# Nanobody design review: the Lysinibacillus phage tail assembly chaperone

The target is TAC, a phage tail assembly chaperone protein from Lysinibacillus, possibly represented here by a single domain.

Target sequence: MAEKVITINDKEVVFKITGQTPLMYRSMFAGADFLKDFMNLEKSQSAGIAFESIEFYQMVYCLAKKGNPEIPDMDAWLDSFDEGFPIMDIFPEILPLIQANFSVAPKKKPTRSKK

Starting nanobody: DVQLVESGGGVVQPGGSLRLSCVASGYSVRLYSTGWYRQAPGKEREKVAHIGVFGSTTYADSAKGRFTISRDESKNTVYLQMNSLRPEDTAAYYCRARSLVSPDSYWGQGTLVTVSS

Modelled complex:
């Protein structure tokens, strides 16, 4: 289980991922495959097309709904962000949560952090 | 450039039906939420129906059970089906598209609906 809180448009949003996340995602989105969609988005992230991908918003909402079950449906939730949902800022913040819970690729060695 | 063009307005008798269309160009209706608004003379513009990016719909109390918003992505068009029309539905009807990722929004020019005998 992993959790992250991010402030978006002056709102605190709790993102949470658990072992149930793939089943929750499949149930929420007509049989979609969380790990498949995540791997496809990782491949396309350098191309800058993630913000047009429905699957990226679906993953983000799934984690937010787990973090706070009281948020409204996905459309109402996304519409509540008056400045628009900053998907390109959110993705780098959430990516480590997903990778840590579903590590299926070779892990990168840590870079040296002393500077 | 983003453009929204409404059509389908006209004169209809009470109890009648009309279908309004909002044809979008310069963007895909799949990536924007869309609302139908109306403004009668001397009144403030009010939202009557809304369809979100992921397909959820909401309606003003005055429209529930009579109006249906829908989207056809293949025609890049959002519709408002209006049934059981009443004289108080007389107004200019506007569609508005709102970006999912920015505060940007766009309005159409409007289409006039008149409900009278």
């Amino acid at each position: 289980m992993a959790e992250k809180v991010i402030t978006i448009n002056d709102k605190e949003v709790v993102f949470k991922i658990t072992g149930q996340t793939p089943l929750m995602y499949r149930s929420m989105f007509a049989g979609a495959d969380f790990l498949k969609d995540f791997m496809n988005l990782e491949k396309s992230q350098s191309a800058g097309i993630a913000f047009e991908s429905i699957e990226f918003y679906q993953m983000v909402y799934c984690l937010a709904k787990k973090g706070n079950p009281e948020i409204p449906d996905m459309d109402a939730w996304l519409d509540s962000f008056d400045e628009g949902f900053p998907i390109m800022d959110i993705f780098p913040e959430i990516l480590p949560l997903i990778q840590a819970n579903f590590s299926v690729a070779p892990k990168k060695k840590p870079t040296r952090s002393k500077k | 450039d983003v453009q929204l063009v409404e059509s389908g307005g006209g004169v209809v008798q009470p109890g009648g039906s009309l279908r309004l269309s909002c044809v979008a160009s310069g963007y895909s209706v799949r990536l924007y939420s869309t609302g139908w608004y109306r403004q009668a003379p001397g009144k403030e513009r009010e939202k009557v129906a809304h369809i979100g990016v992921f397909g959820s719909t909401t309606y003003a109390d005055s429209a529930k059970g009579r109006f249906t918003i829908s989207r056809d992505e293949s025609k890049n068009t959002v519709y408002l089906q209006m049934n059981s029309l009443r004289p108080e539905d007389t107004a200019a009807y506007y569609c508005r598209a709102r970006s999912l990722v920015s505060p940007d929004s766009y309005w159409g020019q409007g289409t006039l609906v008149t409900v009278s005998s």

The site on TAC combines a hydrophobic patch (F29, I54, Y57, M74, L78) with an acidic stretch that runs from helical D75 and D79 into a loop carrying D82 and E83. Numbering is sequential along each chain and follows no antibody scheme.

All structures and outcomes here come from computation, and none from experiment. Each variant mutates the nanobody and is compared with the parent, the best design up to that point.

## 1. R30K+S56T+R98S

R30K+S56T+R98S is predicted to be damaging, so the starting design remains the parent. In that design, binder R30 lies against target I54 and hydrogen-bonds to the E52 backbone, while binder S56 bonds to target D75. Binder R98 forms a salt bridge with target D82 and bonds to the D79 and F81 backbones. Serine is probably too short to replace R98, but the variant has no reliable pose and the three effects cannot be separated.

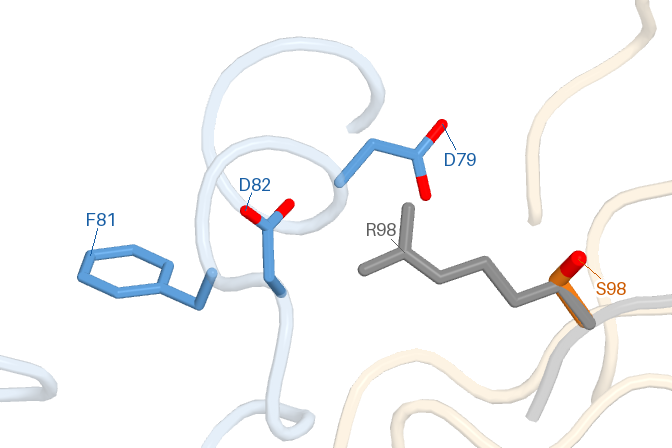
R98S laid onto the parent's pose near target D79, F81 and D82, with the old side chain gray, the new one orange and target residues blue. Dashes in these pictures mark polar contacts in a single prediction; the text goes by what most predictions agree on, which may be fewer bonds.

## 2. F54M+L100I+V101T

F54M+L100I+V101T is predicted to be advantageous and becomes the parent. In CDR2, methionine keeps the phenylalanine's contacts with target I54, M74 and D75 but trades Y57 and L78 for F29 and Q58, perhaps because a flexible chain follows the surface better. In CDR3, I100 retains target Y57 and a backbone hydrogen bond with F85 while losing L78, and T101 settles against Y57. Binder L31 and V53 also gain contact with target E52 and I54, respectively. The credit belongs to the combination.

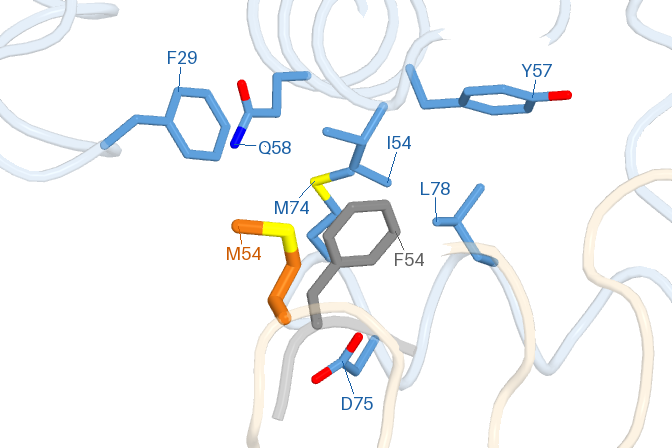
F54M among target F29, I54, Y57, Q58, M74, D75 and L78.

## 3. L31F

L31F is predicted to be tolerated, with no clear gain, and is not kept. The ring in CDR1 preserves leucine's contacts with target E52 and I54 and adds S53, while binder H50 gains a hydrogen bond to target D79. There appears to be room for a larger side chain here.

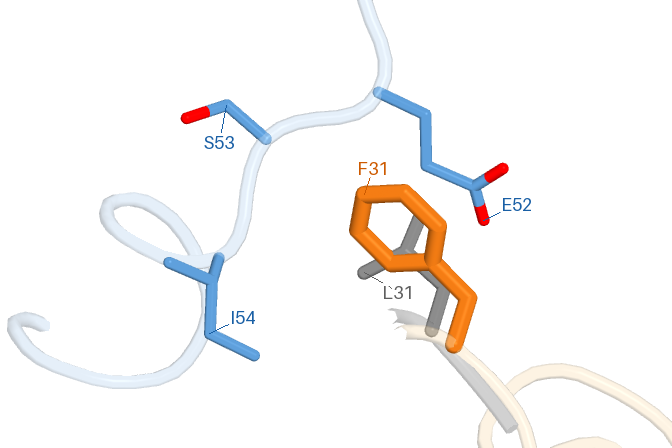
L31F beside target E52, S53 and I54.

## 4. R98S

On its own, R98S is predicted to be damaging. The parent's arginine pairs with target D82 and hydrogen-bonds to the backbones of D79 and F81. No dependable pose emerges with serine, which suggests that this acidic region favors arginine's charge, reach or multiple hydrogen-bond donors.

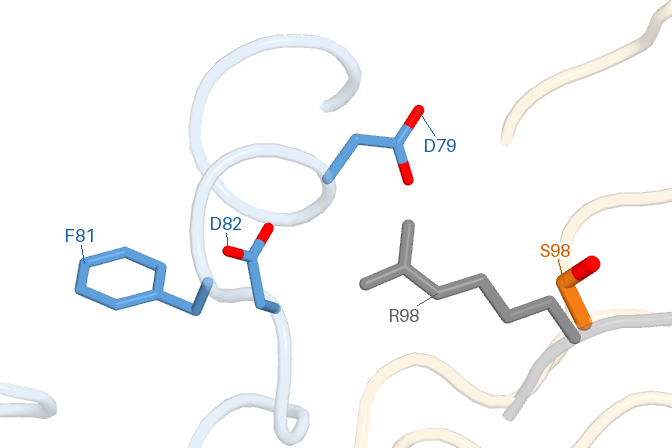
R98S with target D79, F81 and D82.

## 5. L31Y+S56G+P103I

The prediction for L31Y+S56G+P103I is strongly damaging. In the parent, binder L31 touches target E52 and I54, binder S56 bonds to D75, and binder P103 rests on E83. Glycine removes the hydroxyl that faces D75, and replacing proline may loosen CDR3, but the variant's placement is too uncertain to assign a cause.

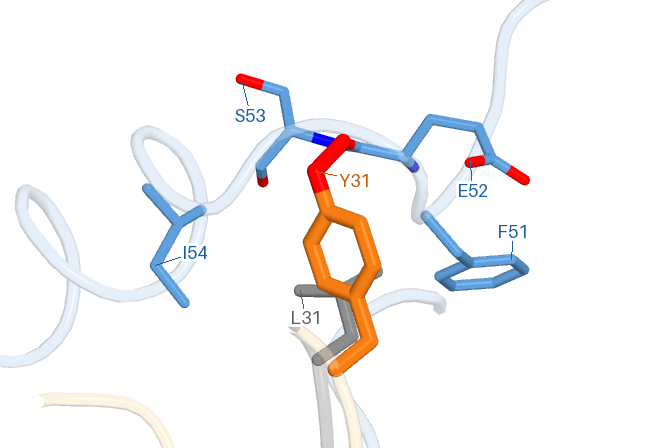
L31Y near target F51, E52, S53 and I54.

## 6. G52R

G52R is predicted to be tolerated but neutral, leaving the parent unchanged. Glycine only grazes target D75, whereas arginine lies against it and forms a salt bridge with D79. Binder R98 meanwhile loses its hydrogen bond to the D79 backbone, which may offset the new charge pair.

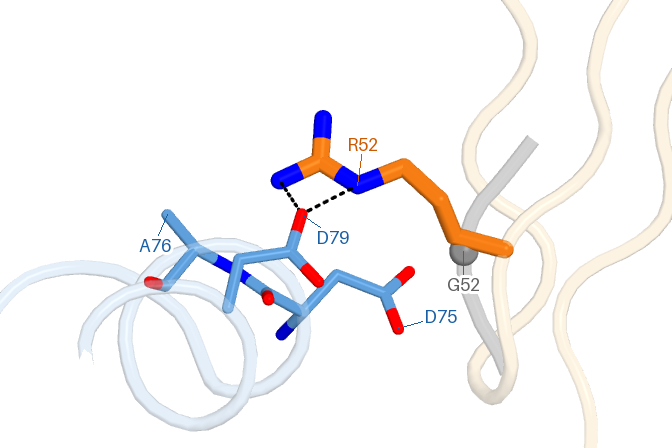
G52R alongside target D75, A76 and D79.

## 7. V53I+M54F+S102G+P103S

Together, V53I+M54F+S102G+P103S are predicted to be severely damaging, and no credible complex results. The parent's V53 and M54 cover target I54 and hold D75 through their backbones. Its P103 contacts target E83, while its S102 hardly engages. Extra bulk in CDR2 or extra flexibility in CDR3 could be responsible.

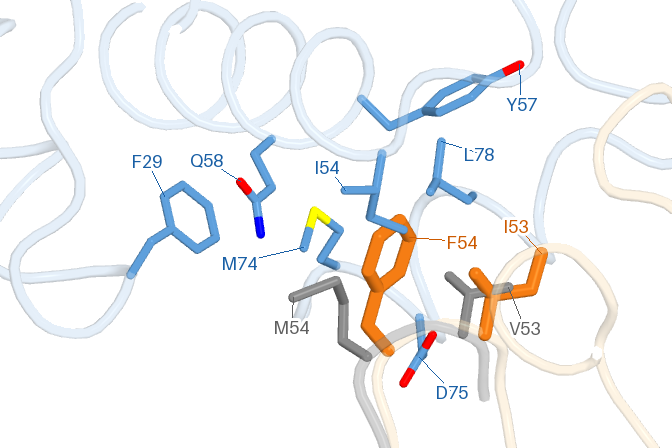
M54F and V53I amid target F29, I54, Y57, M74 and D75.

## 8. G52D

G52D is predicted to be strongly damaging. It replaces a glycine at the edge of target D75 with a carboxylate, and the pose becomes unreliable. Repulsion from target D75 and D79 may contribute, as may the loss of glycine's backbone freedom. Size alone is an unlikely cause, since arginine fits.

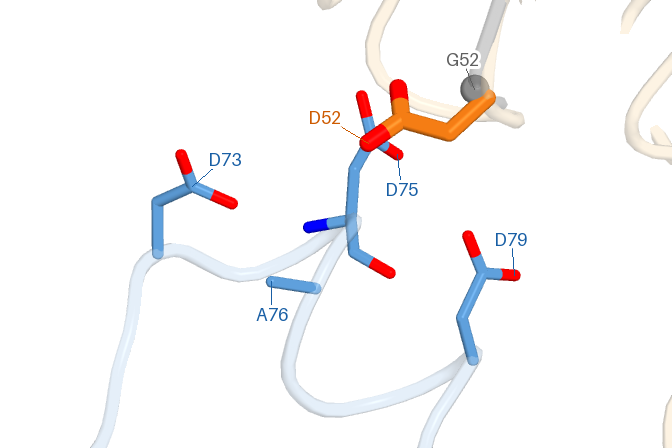
G52D laid onto the parent's pose near target D73, D75, A76 and D79.

## 9. T101L

Predicted to be tolerated without benefit, T101L is not carried forward. Leucine keeps threonine's contact with target Y57 and extends to I87, while binder R98 loses its bond to the target D79 backbone. The position seems to accept a hydrophobic side chain as readily as a small polar one.

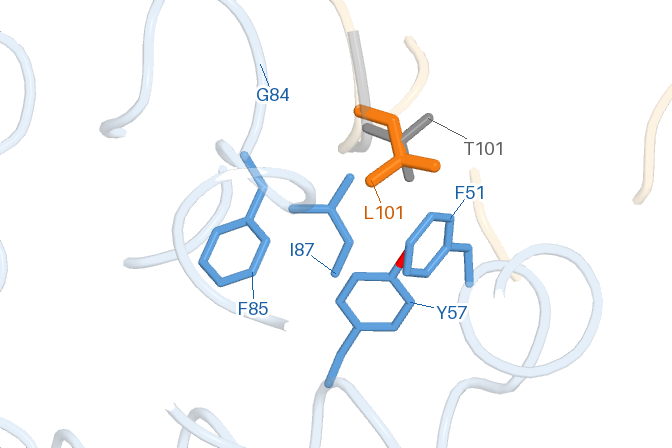
T101L with target F51, Y57, G84, F85 and I87.

## 10. G52S

G52S is predicted to be severely damaging, with no trustworthy pose. Glycine's marginal contact with target D75 does not explain this, and serine carries no charge to repel. One possibility is that any side chain disturbs this part of CDR2, and that arginine compensates through its salt bridge.

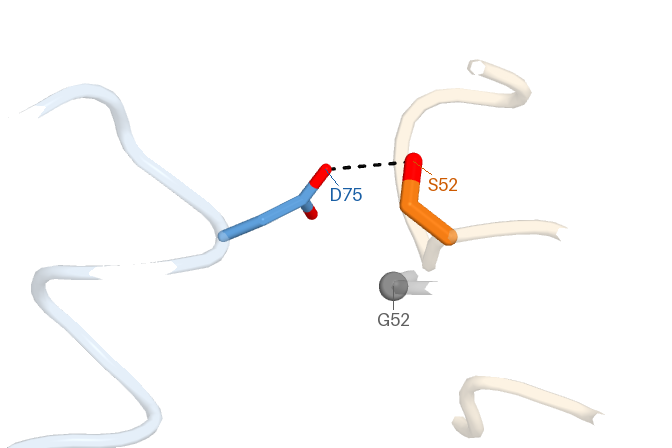
G52S next to target D75.

## 11. P103N

P103N is predicted to be advantageous and gives the next parent. Proline contacts only target E83, whereas asparagine also lies against D82 and hydrogen-bonds to its backbone. Nearby, binder T101 gains hydrogen bonds to target Y57 and the F85 backbone, although binder R98 loses its bond to the D79 backbone. Removing the rigid proline may let CDR3 fit the target loop more closely.

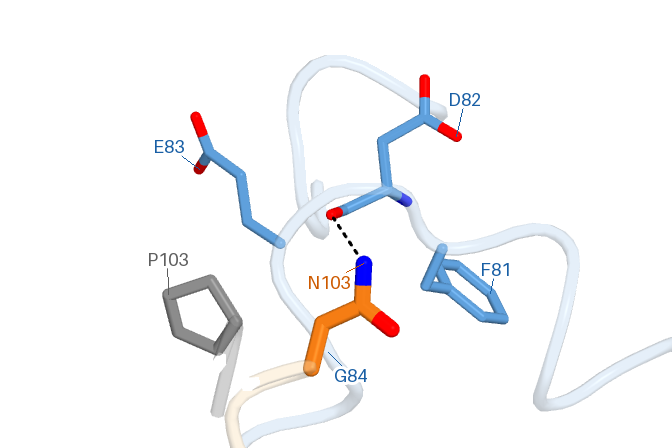
P103N against target F81, D82, E83 and G84.

## 12. R30T+V53H+I100L+S102N

R30T+V53H+I100L+S102N is predicted to be strongly damaging. In the parent, binder R30 and V53 both contact target I54, binder I100 meets Y57 and F85, and binder S102 is peripheral. A shorter threonine and a more polar histidine may cover target I54 poorly, though the variant cannot be placed well enough to tell.

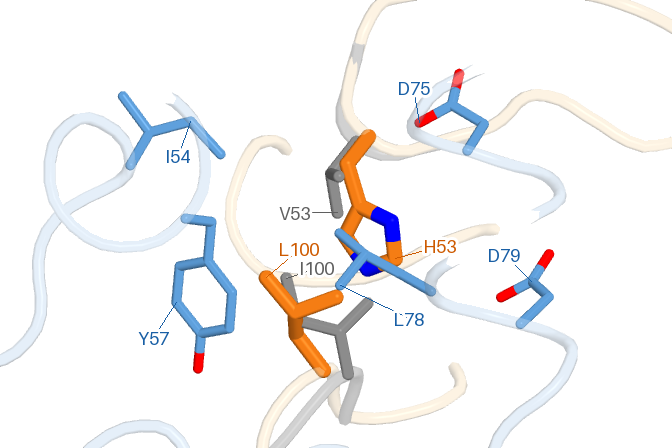
I100L and V53H near target I54, Y57, D75, L78 and D79.

## 13. S28L+L31F+S56T+N103A

The combination S28L+L31F+S56T+N103A is predicted to be advantageous, and all four mutations enter the parent. Binder position 28 makes no stable target contact before or after. Binder F31 keeps target E52, S53 and I54 but loses Y57, and binder T56 preserves serine's bonds to D75. Binder A103 gives up target D82 and retains E83.

These local contacts do not explain the improvement. The gains appear elsewhere, as binder S33 hydrogen-bonds to target D79 and binder R98 to the F81 backbone, so the loops may be seated a little differently.

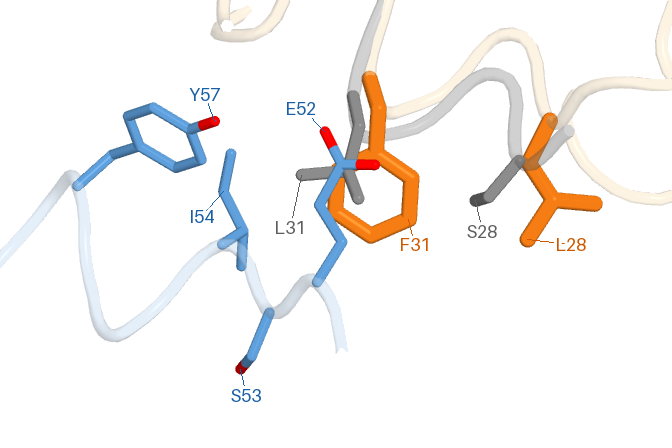
L31F and S28L, with target E52, S53, I54 and Y57.

## 14. I100Q

I100Q is predicted to be severely damaging. Isoleucine sits against target Y57 and L78 while its backbone pairs with F85, and glutamine yields no convincing pose. Burying a polar amide on this hydrophobic patch probably costs hydrogen bonds to water that the target cannot replace.

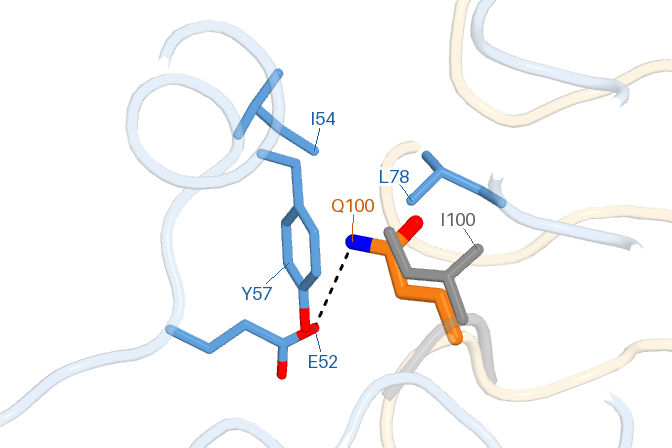
I100Q among target E52, I54, Y57 and L78.

## 15. R30F+F31Y+T56I+R98Q

For R30F+F31Y+T56I+R98Q, the predicted effect is strongly damaging and the pose is unresolved. Isoleucine lacks the hydroxyl that binder T56 offers target D75, and glutamine cannot reproduce the salt bridge that binder R98 now makes with D79. The CDR1 mutations also alter the residues covering target E52, S53 and I54. Any of these changes could contribute.

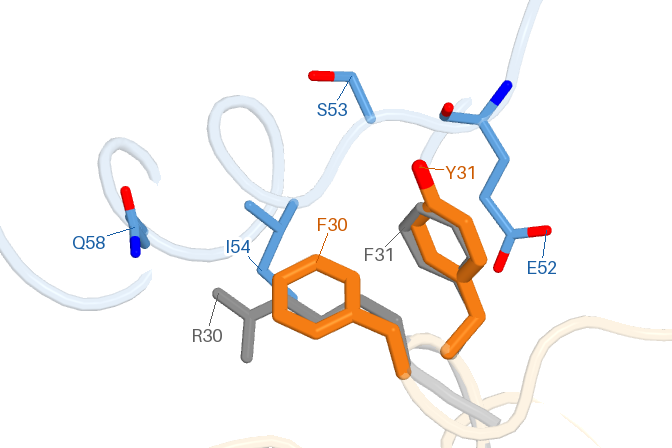
F31Y and R30F laid onto the parent's pose beside target E52, S53, I54 and Q58.

## 16. R30W+F31W+R98S+S102N

R30W+F31W+R98S+S102N is predicted to be severely damaging, again without a reliable complex. It removes the arginine that engages target D79 and F81, a mutation already unfavorable alone in variant 4. Two tryptophans may also crowd target I54, where the parent's R30 and F31 lie. Binder S102 has little contact to lose.

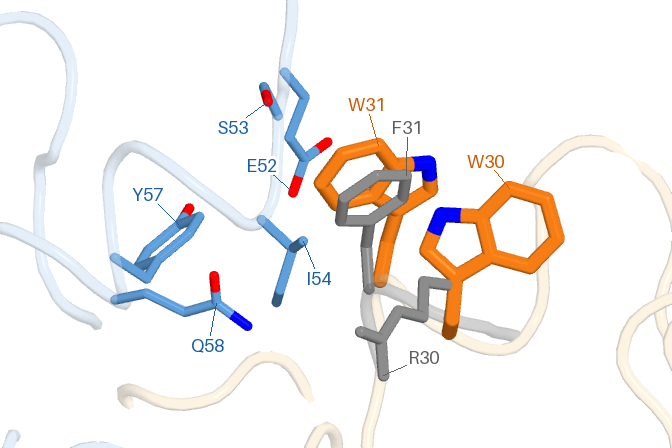
F31W and R30W near target E52, S53, I54, Y57 and Q58.

## 17. F31L+M54F+I100L

F31L+M54F+I100L, which restores three starting residues, is predicted to be strongly damaging. Binder L31 merely brushes target E52, where phenylalanine spans E52, S53 and I54. Binder F54 exchanges target F29 for Y57 and L78, which binder L100 also touches, just as isoleucine does.

Elsewhere, binder R30 leaves target I54. Target D79 loses its hydrogen bond with binder S33 and its salt bridge with R98, which bonds to its backbone instead. The hydrophobic residues may therefore help position the polar contacts around them.

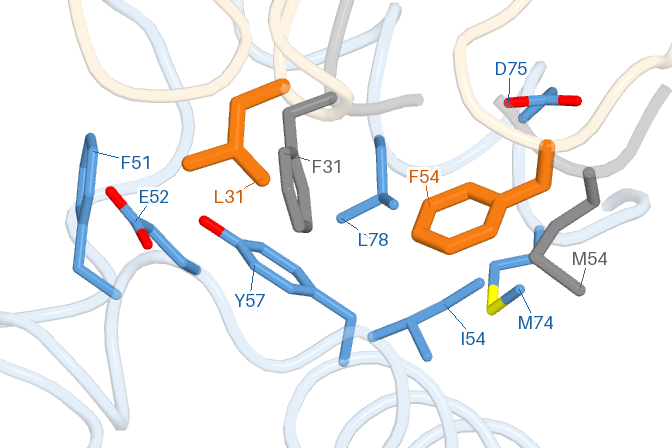
M54F and F31L with target E52, I54, Y57, M74, D75 and L78.

## 18. G55R+I100L+A103V

G55R+I100L+A103V is predicted to be severely damaging, and the parent stands. Binder G55 bonds to target D75 through its backbone, binder I100 contacts Y57 and L78, and binder A103 touches E83. Arginine may distort the CDR2 turn despite its complementary charge, but with three mutations and no secure pose, that remains conjecture.

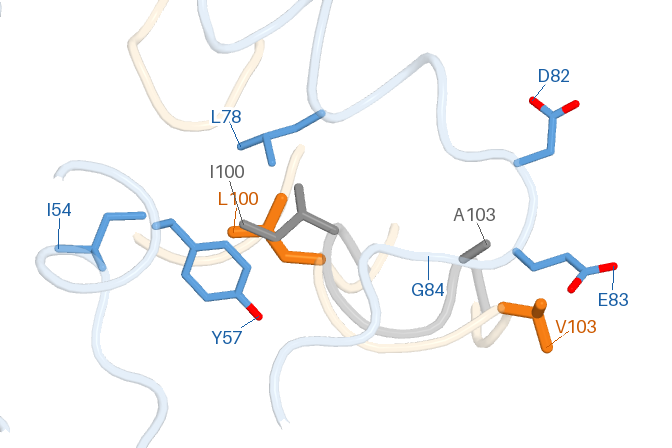
I100L and A103V near target Y57, L78, D82, E83 and G84.

## The final design

The best design is variant 13, which is predicted to be far better than the start and carries S28L+L31F+F54M+S56T+L100I+V101T+P103A. Confidence in its modelled interface is moderate.

Final nanobody: DVQLVESGGGVVQPGGSLRLSCVASGYLVRFYSTGWYRQAPGKEREKVAHIGVMGTTTYADSAKGRFTISRDESKNTVYLQMNSLRPEDTAAYYCRARSITSADSYWGQGTLVTVSS

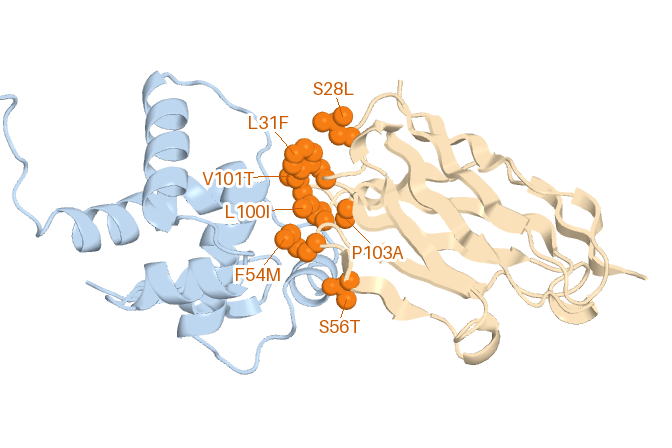
The final complex, with the target pale blue, the binder pale orange and side chains that differ from the start as orange spheres.

## What this target wants from a binder

On the hydrophobic patch, the predictions favor binder M54 against target F29, I54 and M74, binder I100 against target Y57 and L78, and binder F31 over target E52 to I54. The support is for this set as a whole, since L31F alone is neutral. Binder R30 and V53 complete the cover of target I54.

Along the acidic stretch, they favor arginine at binder position 98, a small hydroxyl-bearing residue at 56, and a CDR2 backbone from 53 to 56 that hydrogen-bonds to target D75. Binder I100 and T101 pair with the target F85 backbone, and 101 also accepts leucine. At binder position 103, asparagine improves on proline, and alanine serves in the best combination.

The predictions argue against serine at binder position 98, glutamine at 100, and aspartate or serine at 52, where glycine or arginine is acceptable. Replacing binder R30, V53 or G55, placing tyrosine or tryptophan at 31, and restoring F54 or L100 occur only in damaging combinations, so they warrant caution although their individual effects are unknown.